Q: The target is a nucleotidyltransferase domain-containing protein from Bacillota: MYLDMCKLITKRIKNRNIHIADIKEDYIDNIISSADLCDQINRIILFGSAAEDRCTEQSDIDIAVFGSQTKSRMYASKGYKAFIQAVVSYGGAQDYDILYFDDRKTYSGGIMSDIQKGEVLYSRG

The starting design is a 69-residue minibinder: MAKSVREIFDDILDENPDDEALEQLRKLRRRLKAEGPKSEAFREFESMFAAFLRHMRLTRLRLRRRRRQ

Computed backbone of the complex, before any changes:
């Protein structure tokens, strides 16, 4: 007999199915709904344990945000600040790892490999 | 053309993990302040640095719960 851990569920977003940890669904819904606070977010990708069958209640929610500004301009923007605050304040105790990338640059490295395997939560247009 | 202070700032953020980026930015801050604490370059740096620190505070508070080894 195996103890039940986190389960992956199928969630429909527009015309796509994505697979996410059931225990994180409400937090992920909040991320998706908060994305419109910032016009310059192009995509948000969920990666890491919340997109895999290894998630626990203590797991971070890892997201990569791709936008149309350099990091220094994006961090200074009111929209991005509002997005970050809406995400991190929801639900109290949930930890997030939020990475930002300028969508006009090419990035490499192991973290990009993990991100490429992730689930697209939000895509503009 | 020489890189602007904003370009240098963004290069540091893109090329380094957050902890190392913070250290590199503190070194740059000292140099810019010594060259001219009222210069346009230093004022621009300070604005970008404040925004970066705010971003780190908002996101890194969640990461504090990870144990250090």
């Amino acid at each position: 007999m195996y103890l039940d851990m986190c389960k992956l569920i199928t969630k429909r977003i527009k015309n796509r199915n994505i697979h996410i940890a059931d225990i994180k669904e409400d937090y992920i819904d909040n991320i998706i709904s908060s994305a419109d606070l910032c016009d310059q977010i192009n995509r948000i990708i969920l990666f890491g344990s919340a997109a895999e069958d290894r998630c626990t209640e203590q797991s971070d929610i890892d997201i990569a945000v791709f936008g149309s500004q350099t990091k220094s301009r994006m961090y200074a923007s009111k929209g991005y600040k509002a997005f970050i605050q809406a995400v991190v304040s929801y639900g109290g105790a949930q930890d997030y790892d939020i990475l930002y990338f300028d969508d006009r640059k090419t990035y490499s490295g192991g973290i990009m490999s993990d991100i490429q395997k992730g689930e697209v939560l939000y895509s503009r247009g | 053309m020489a890189k602007s202070v904003r370009e240098i700032f963004d290069d540091i953020l893109d090329e380094n993990p957050d902890d190392e980026a913070l250290e590199q930015l503190r070194k740059l801050r000292r140099r810019l302040k010594a060259e001219g604490p009222k210069s346009e370059a230093f004022r621009e740096f300070e604005s970008m640095f404040a925004a970066f620190l705010r971003h780190m505070r908002l996101t890194r508070l969640r990461l504090r719960r990870r144990r250090r080894q």

Where do they meet?

A: Every structure and outcome here is predicted, and none is measured. The binder's first helix lies against target Thr70 to Arg73 and reaches Lys105 and Tyr107. Its third helix covers target Tyr75, Ala76, Lys81, Ile84 and Gln85. The following loop and fourth helix extend toward target Val88, Asp95, Ile98 and Asp60.

Q: The first trial changes binder Leu58 to Pro. The leucine rests against target Ile84 and Gln85. Better or worse than the start, our baseline?

A: Far worse in the prediction, with no reliable placement on the target. Proline probably distorts the third helix while removing leucine's hydrophobic packing.

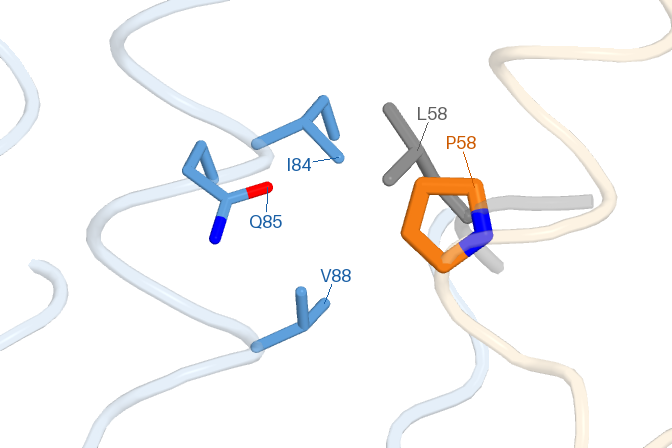
Leu58 to Pro, with the old side chain gray, the new one orange, and target Ile84, Gln85 and Val88 blue. Dashes in these pictures mark polar contacts in a single prediction; only those that persist from model to model count as bonds in the text.

Q: Binder Arg6 hydrogen-bonds to target Ser72 and lies against the similarly charged Arg73. Does Arg6 to Ile improve affinity?

A: No, predicted affinity is much poorer, and the binding arrangement becomes uncertain. Arginine's hydrogen bond and reach may outweigh any charge repulsion.

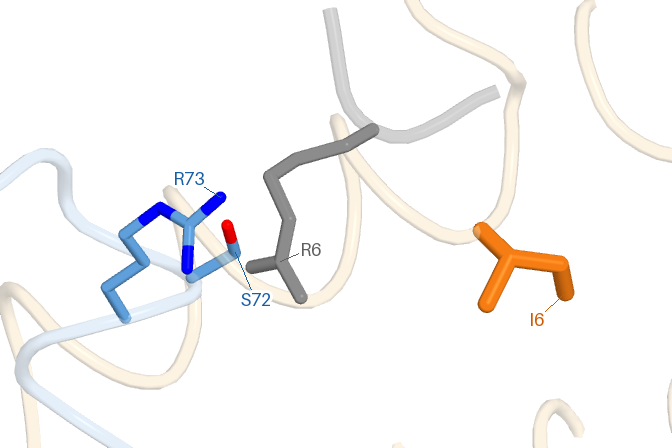
Arg6 to Ile, overlaid on the baseline pose beside target Ser72 and Arg73.

Q: Binder Asp14 forms salt bridges with target Lys71 and Lys105 and a hydrogen bond with Tyr107. Binder Thr59 touches target Ile84 and Ile98. Agree or disagree: Asp14 to Ser with Thr59 to Val makes a better binder?

A: Disagree; it is predicted to bind worse. Serine only grazes target Lys105, valine keeps just Ile84, and the binder shifts. Losing the negative charge is a plausible cause, though either mutation could contribute.

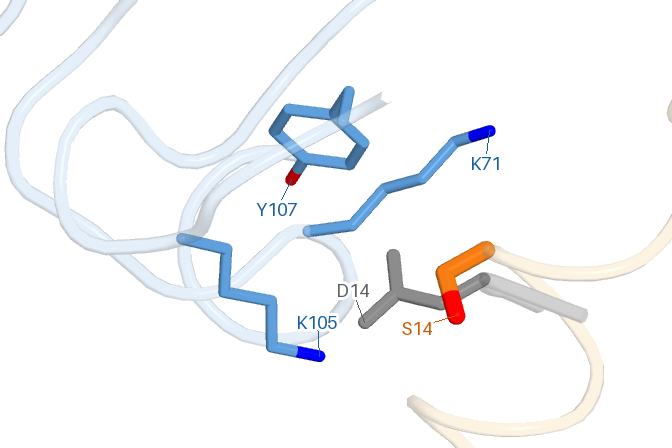
Asp14 to Ser, with target Lys71, Lys105 and Tyr107.

Q: Binder Asp10 hydrogen-bonds to target Thr70 and Ser72, while binder Leu13 nestles against target Lys71 and Tyr75. What would you anticipate from Asp10 to His with Leu13 to Tyr?

A: A steep predicted decline, with no dependable pose. The larger rings may crowd this patch and disrupt its hydrogen bonds.

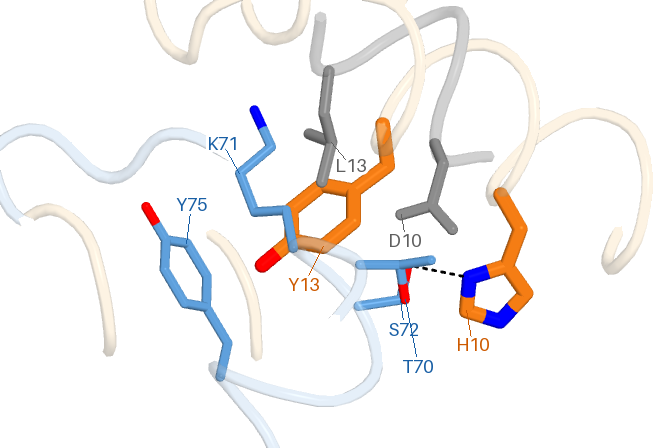
Asp10 to His and Leu13 to Tyr, with target Thr70, Lys71, Ser72 and Tyr75.

Q: Binder Arg54 lies against target Lys81, another positive residue. Weaker or stronger: Arg54 to Tyr, together with Leu13 to Met beside target Lys71 and Tyr75?

A: Weaker, as modelled. Both new side chains keep those neighbors, but position 13 loses its backbone hydrogen bond to target Lys71, and binder Asp14 loses its bond to target Tyr107. Those losses may explain the drop.

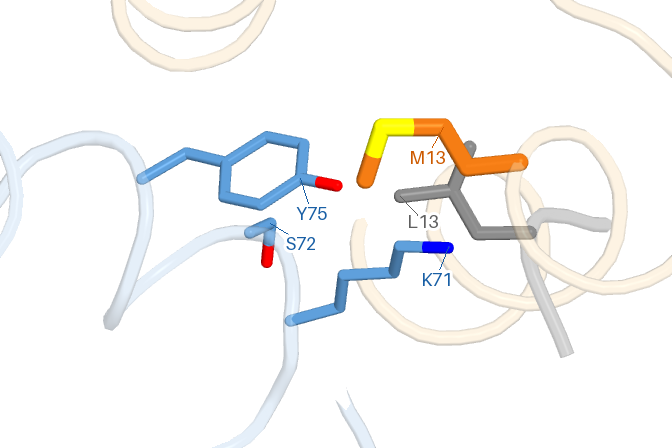
Leu13 to Met, with target Lys71, Ser72 and Tyr75.

Q: Imagine changing only Arg54 to Leu, at that same spot beside target Lys81. How would affinity compare?

A: It is computed to be roughly unchanged, so the baseline stays. Leucine hardly reaches Lys81. Apparently removing the like charge is not enough, or lost packing cancels the benefit.

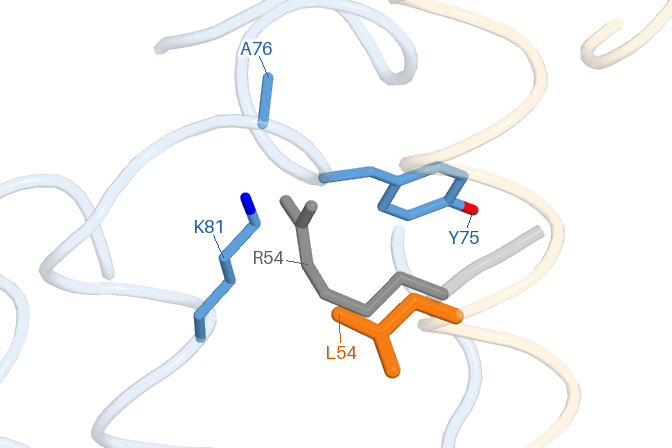
Arg54 to Leu, with target Tyr75, Ala76 and Lys81.

Q: Binder His55 touches target Tyr75, and binder Arg65 engages target Asp95 and the Ala93 backbone. Is His55 to Phe with Arg65 to Glu better or worse?

A: Worse; predicted binding drops sharply. Phenylalanine adds contact with target Tyr80 and Ile84, but glutamate finds no lasting partner, and the first helix loses hydrogen bonds. An acid near target Asp95 may be unfavorable, though this pair cannot isolate that.

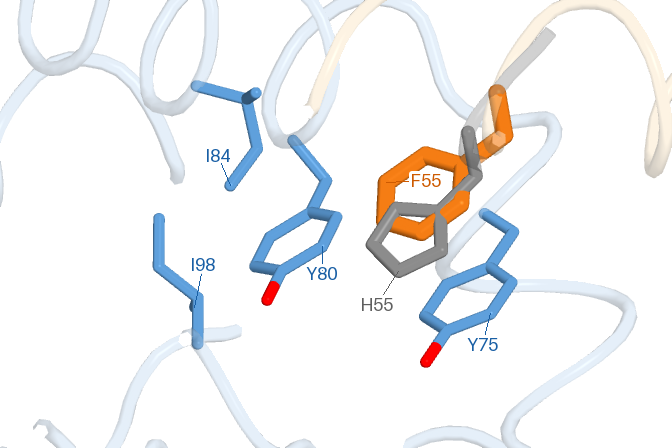
His55 to Phe, with target Tyr75, Tyr80, Ile84 and Ile98.

Q: Does Arg54 to Trp, again replacing the arginine against target Lys81, give better affinity?

A: Yes, predicted affinity is better, and this becomes the baseline. Tryptophan spans target Lys81 and Ile84. Binder His55 gains a hydrogen bond to target Tyr80, and binder Arg60 reaches target Leu99. The broad ring probably covers nonpolar surface that leucine could not. Tyrosine, in its paired trial, did not reach Ile84 either.

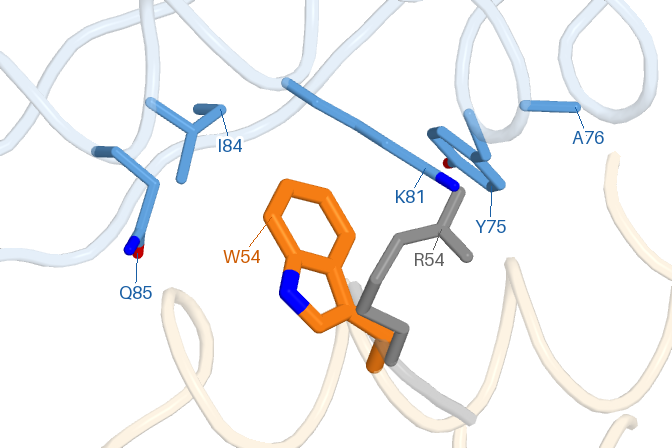
Arg54 to Trp, with target Tyr75, Ala76, Lys81, Ile84 and Gln85.

Q: Binder Met48 leans on target Ser72. Agree or disagree: Met48 to Pro improves on the new baseline?

A: Disagree; modelled binding is worse. Proline scarcely meets Ser72 and, lacking a backbone amide hydrogen, likely unsettles the third helix.

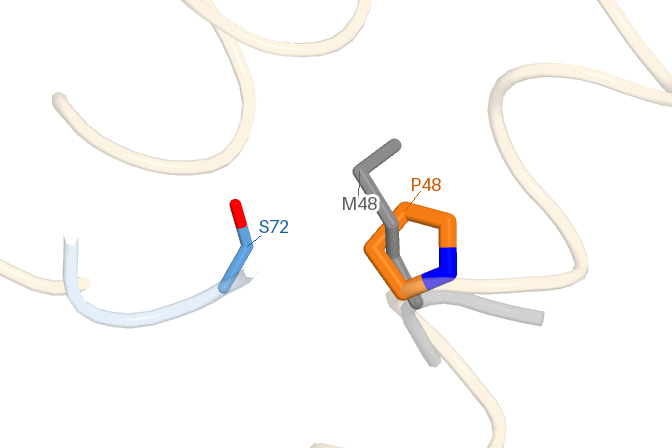
Met48 to Pro, with target Ser72.

Q: Binder Arg6 and Phe9 both contact target Ser72. What would you expect from Arg6 to His with Phe9 to Asn?

A: A large predicted decline, leaving no trustworthy pose to inspect. That fits the earlier loss of Arg6, although removing phenylalanine's packing could matter too.

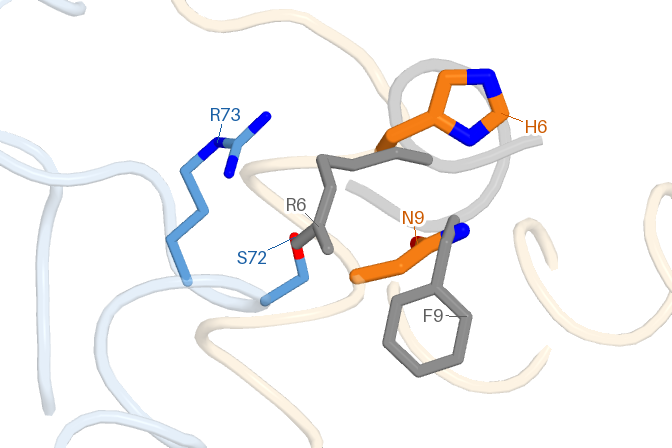
Arg6 to His and Phe9 to Asn, overlaid on the baseline pose beside target Ser72 and Arg73.

Q: In this baseline, binder Leu13 touches target Lys71, and binder Arg62 forms a salt bridge with target Asp97. Weaker or stronger: Leu13 to Gln with Arg62 to Lys?

A: Much weaker, by prediction. Glutamine still meets Lys71 but without the backbone hydrogen bond, and the new lysine pairs with target Asp60 and Asp95 instead. Binder Phe9, Asp14 and Phe52 lose packing, which the new salt bridges apparently cannot offset.

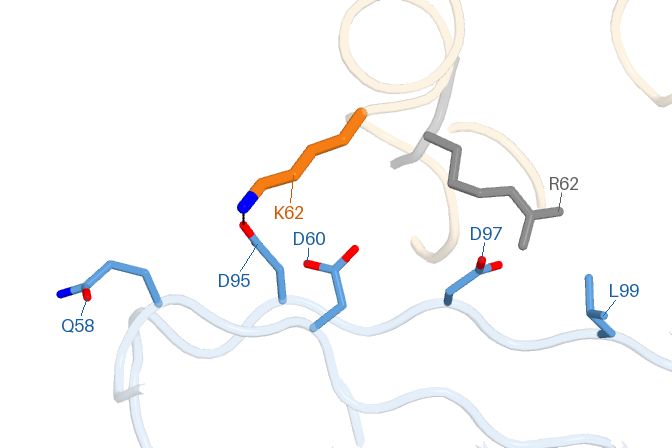
Arg62 to Lys, with target Gln58, Asp60, Asp95, Asp97 and Leu99.

Q: Imagine Asp14 to Ala alone, where the aspartate engages target Lys71, Lys105 and Tyr107. How would affinity compare?

A: Expected affinity is far lower. Alanine merely brushes Lys105 and offers neither salt bridges nor a side-chain hydrogen bond. This suggests the carboxylate anchors the first helix.

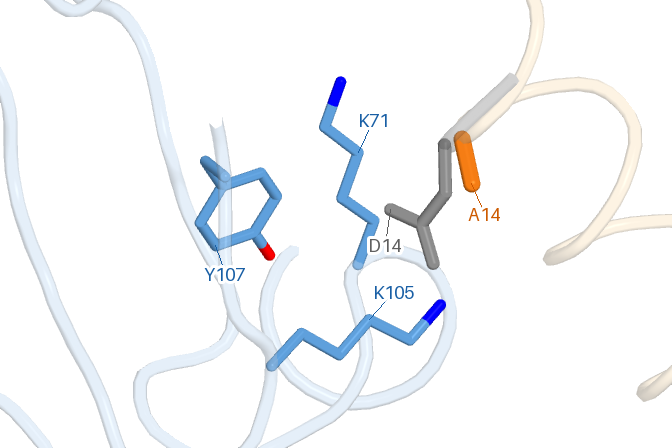
Asp14 to Ala, with target Lys71, Lys105 and Tyr107.

Q: Take Phe9 to Gln with Arg62 to Ser, replacing residues that meet target Ser72 and Asp97, respectively. Better or worse?

A: Worse; computed binding falls a long way. Each replacement makes only glancing contact with that partner. Lost aromatic packing and the lost salt bridge may both contribute.

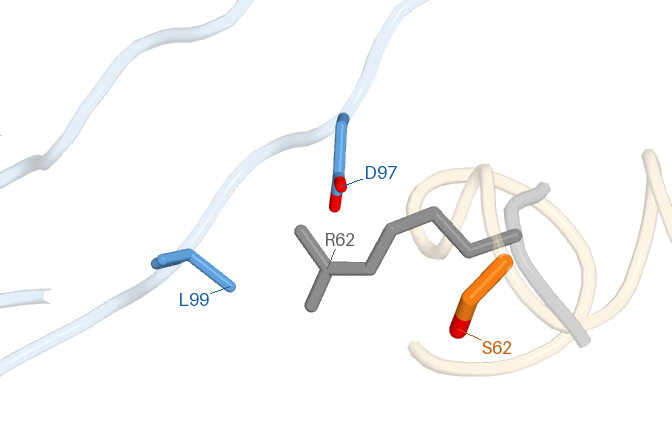
Arg62 to Ser, with target Asp97 and Leu99.

Q: Binder Asp10 hydrogen-bonds to target Thr70 and Ser72, and binder Arg65 now pairs with target Asp60. Does Asp10 to Glu with Arg65 to Ser raise affinity?

A: No, predicted affinity is far poorer. Glutamate keeps the hydrogen bonds, but serine has no stable partner, and binder Asp14 lets go of target Lys71 and Tyr107. The longer acid might displace the first helix, but its effect cannot be separated from the serine's.

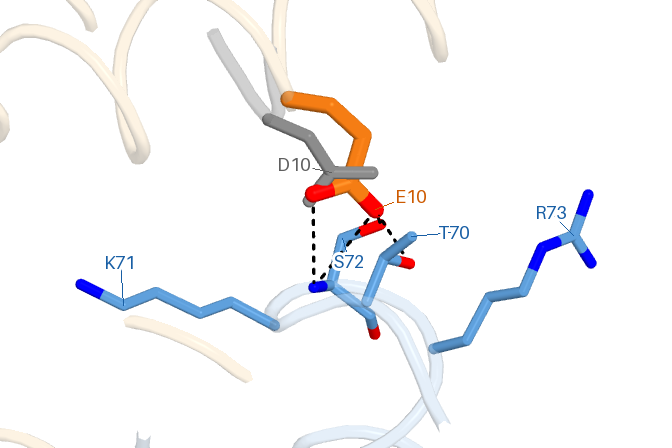
Asp10 to Glu, with target Thr70, Lys71, Ser72 and Arg73.

Q: Back to the aspartate between target Lys71, Lys105 and Tyr107. Agree or disagree: Asp14 to Met makes a better binder?

A: Disagree; it is predicted to bind far worse. Methionine lies against Lys105 and Tyr107 but cannot form salt bridges. Bulk seems no substitute for charge here.

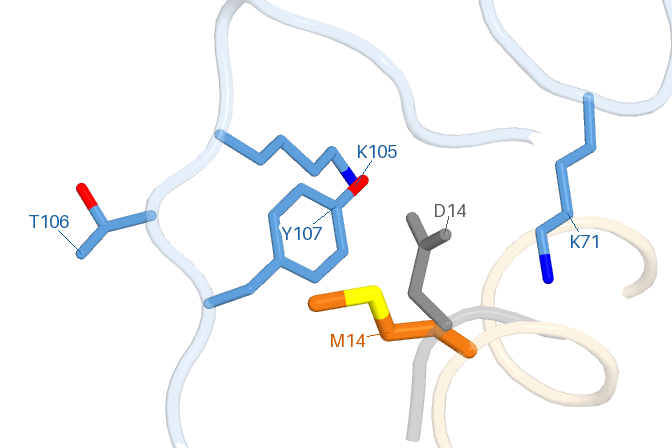
Asp14 to Met, with target Lys71, Lys105, Thr106 and Tyr107.

Q: Binder Ala51 sits against target Tyr75 and Ala76, and binder Leu61, in the loop, touches target Asp95. What would you anticipate from Ala51 to Asp with Leu61 to Pro?

A: A predicted improvement, and both mutations join the baseline. Aspartate keeps alanine's contacts and adds a salt bridge to target Lys81. Proline lies along target Asp95, Tyr96 and Asp97. Charge pairing and a stiffer loop could each help, so neither gets sole credit.

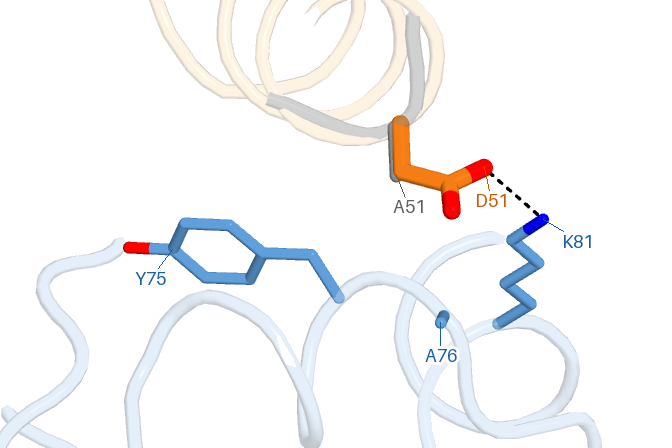
Ala51 to Asp, with target Tyr75, Ala76 and Lys81.

Q: In this baseline, binder Arg65 has no persistent target contact. Weaker or stronger: Arg65 to Ala?

A: Neither, in the prediction, so arginine stays. Alanine also has no partner, suggesting this fourth-helix position now contributes little.

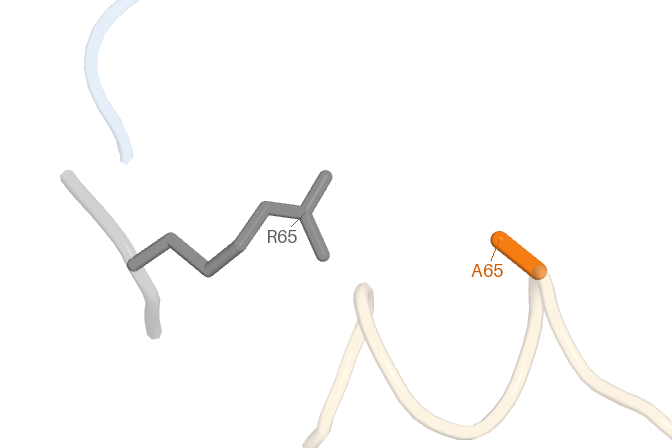
Arg65 to Ala, with the baseline binder overlaid on the variant's pose and no target residue close enough to draw.

Q: Binder Asp19, in the second helix, has no regular target partner, and binder Arg60 now only skims target Tyr96. Imagine Asp19 to Ala with Arg60 to Asn. How would affinity compare?

A: Modelled affinity is comparable, and neither mutation is kept. Alanine stays unengaged, and asparagine likewise skims Tyr96. Both positions appear peripheral.

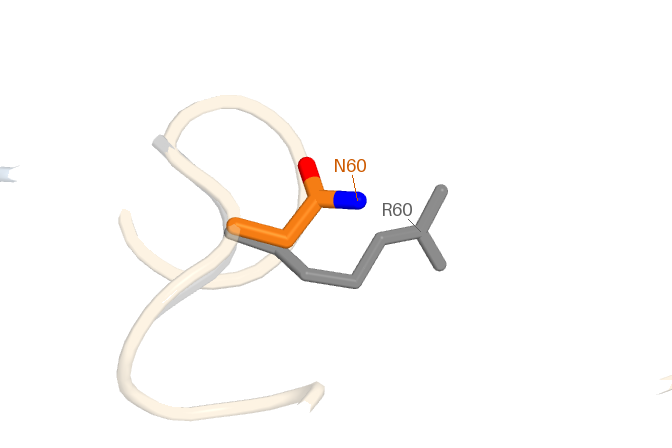
Arg60 to Asn, with no target residue near enough to show.

Q: Binder Arg67, in the fourth helix, makes no sustained contact with the target. Is Arg67 to Gln better or worse?

A: Neither; predicted binding is about the same, and the baseline stands. Glutamine does not engage the target either, which probably explains the tolerance.

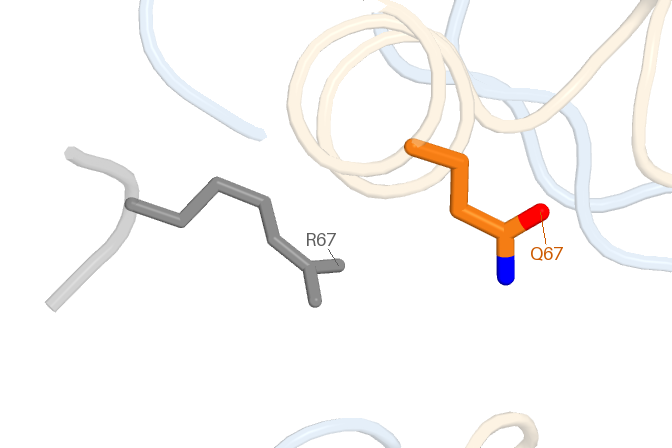
Arg67 to Gln, with the baseline binder overlaid on the variant's pose and no target residue within drawing range.

Q: Which design comes out best overall?

A: The one carrying Ala51 to Asp, Arg54 to Trp and Leu61 to Pro. It is predicted to bind far better than the start, with a confidently modelled interface.

Its sequence is: MAKSVREIFDDILDENPDDEALEQLRKLRRRLKAEGPKSEAFREFESMFADFLWHMRLTRPRLRRRRRQ

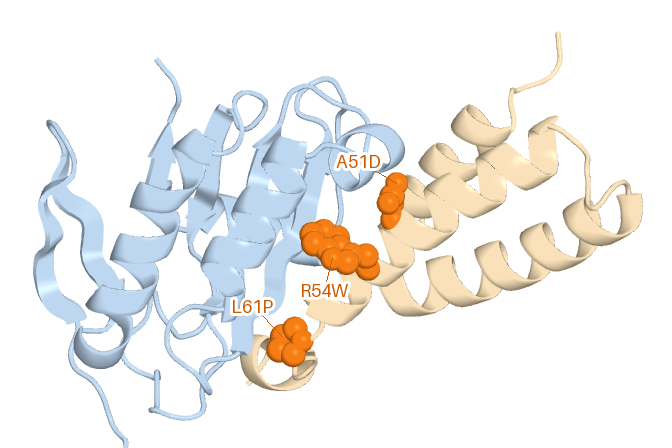
The final complex, with the target pale blue, the binder pale orange and the side chains that differ from the start as orange spheres.

Q: What does this target want from a binder?

A: On the binder's first helix, the predictions favor Asp14 between target Lys71, Lys105 and Tyr107, and Arg6 reaching target Ser72. They also support keeping the short acid at 10 and hydrophobic Phe9 and Leu13, though that evidence comes from paired mutations.

On the third helix, they favor a broad aromatic at 54, with tryptophan covering target Lys81 and Ile84, and the packing of binder Met48 and Leu58. Binder Phe52, His55 and Thr59 fill out the contact around target Tyr75, Tyr80 and Ile84. An acid at 51 facing target Lys81 and a loop proline at 61 along the target's strand are favored as a pair.

The predictions argue against proline at helical positions 48 and 58, neutral replacements for Asp14, and new contacts that come at the first helix's expense. Both pairs that replace binder Arg62 also fare poorly. Binder positions 19, 60, 65 and 67 tolerate the changes tried on the final design, but offer no predicted gain.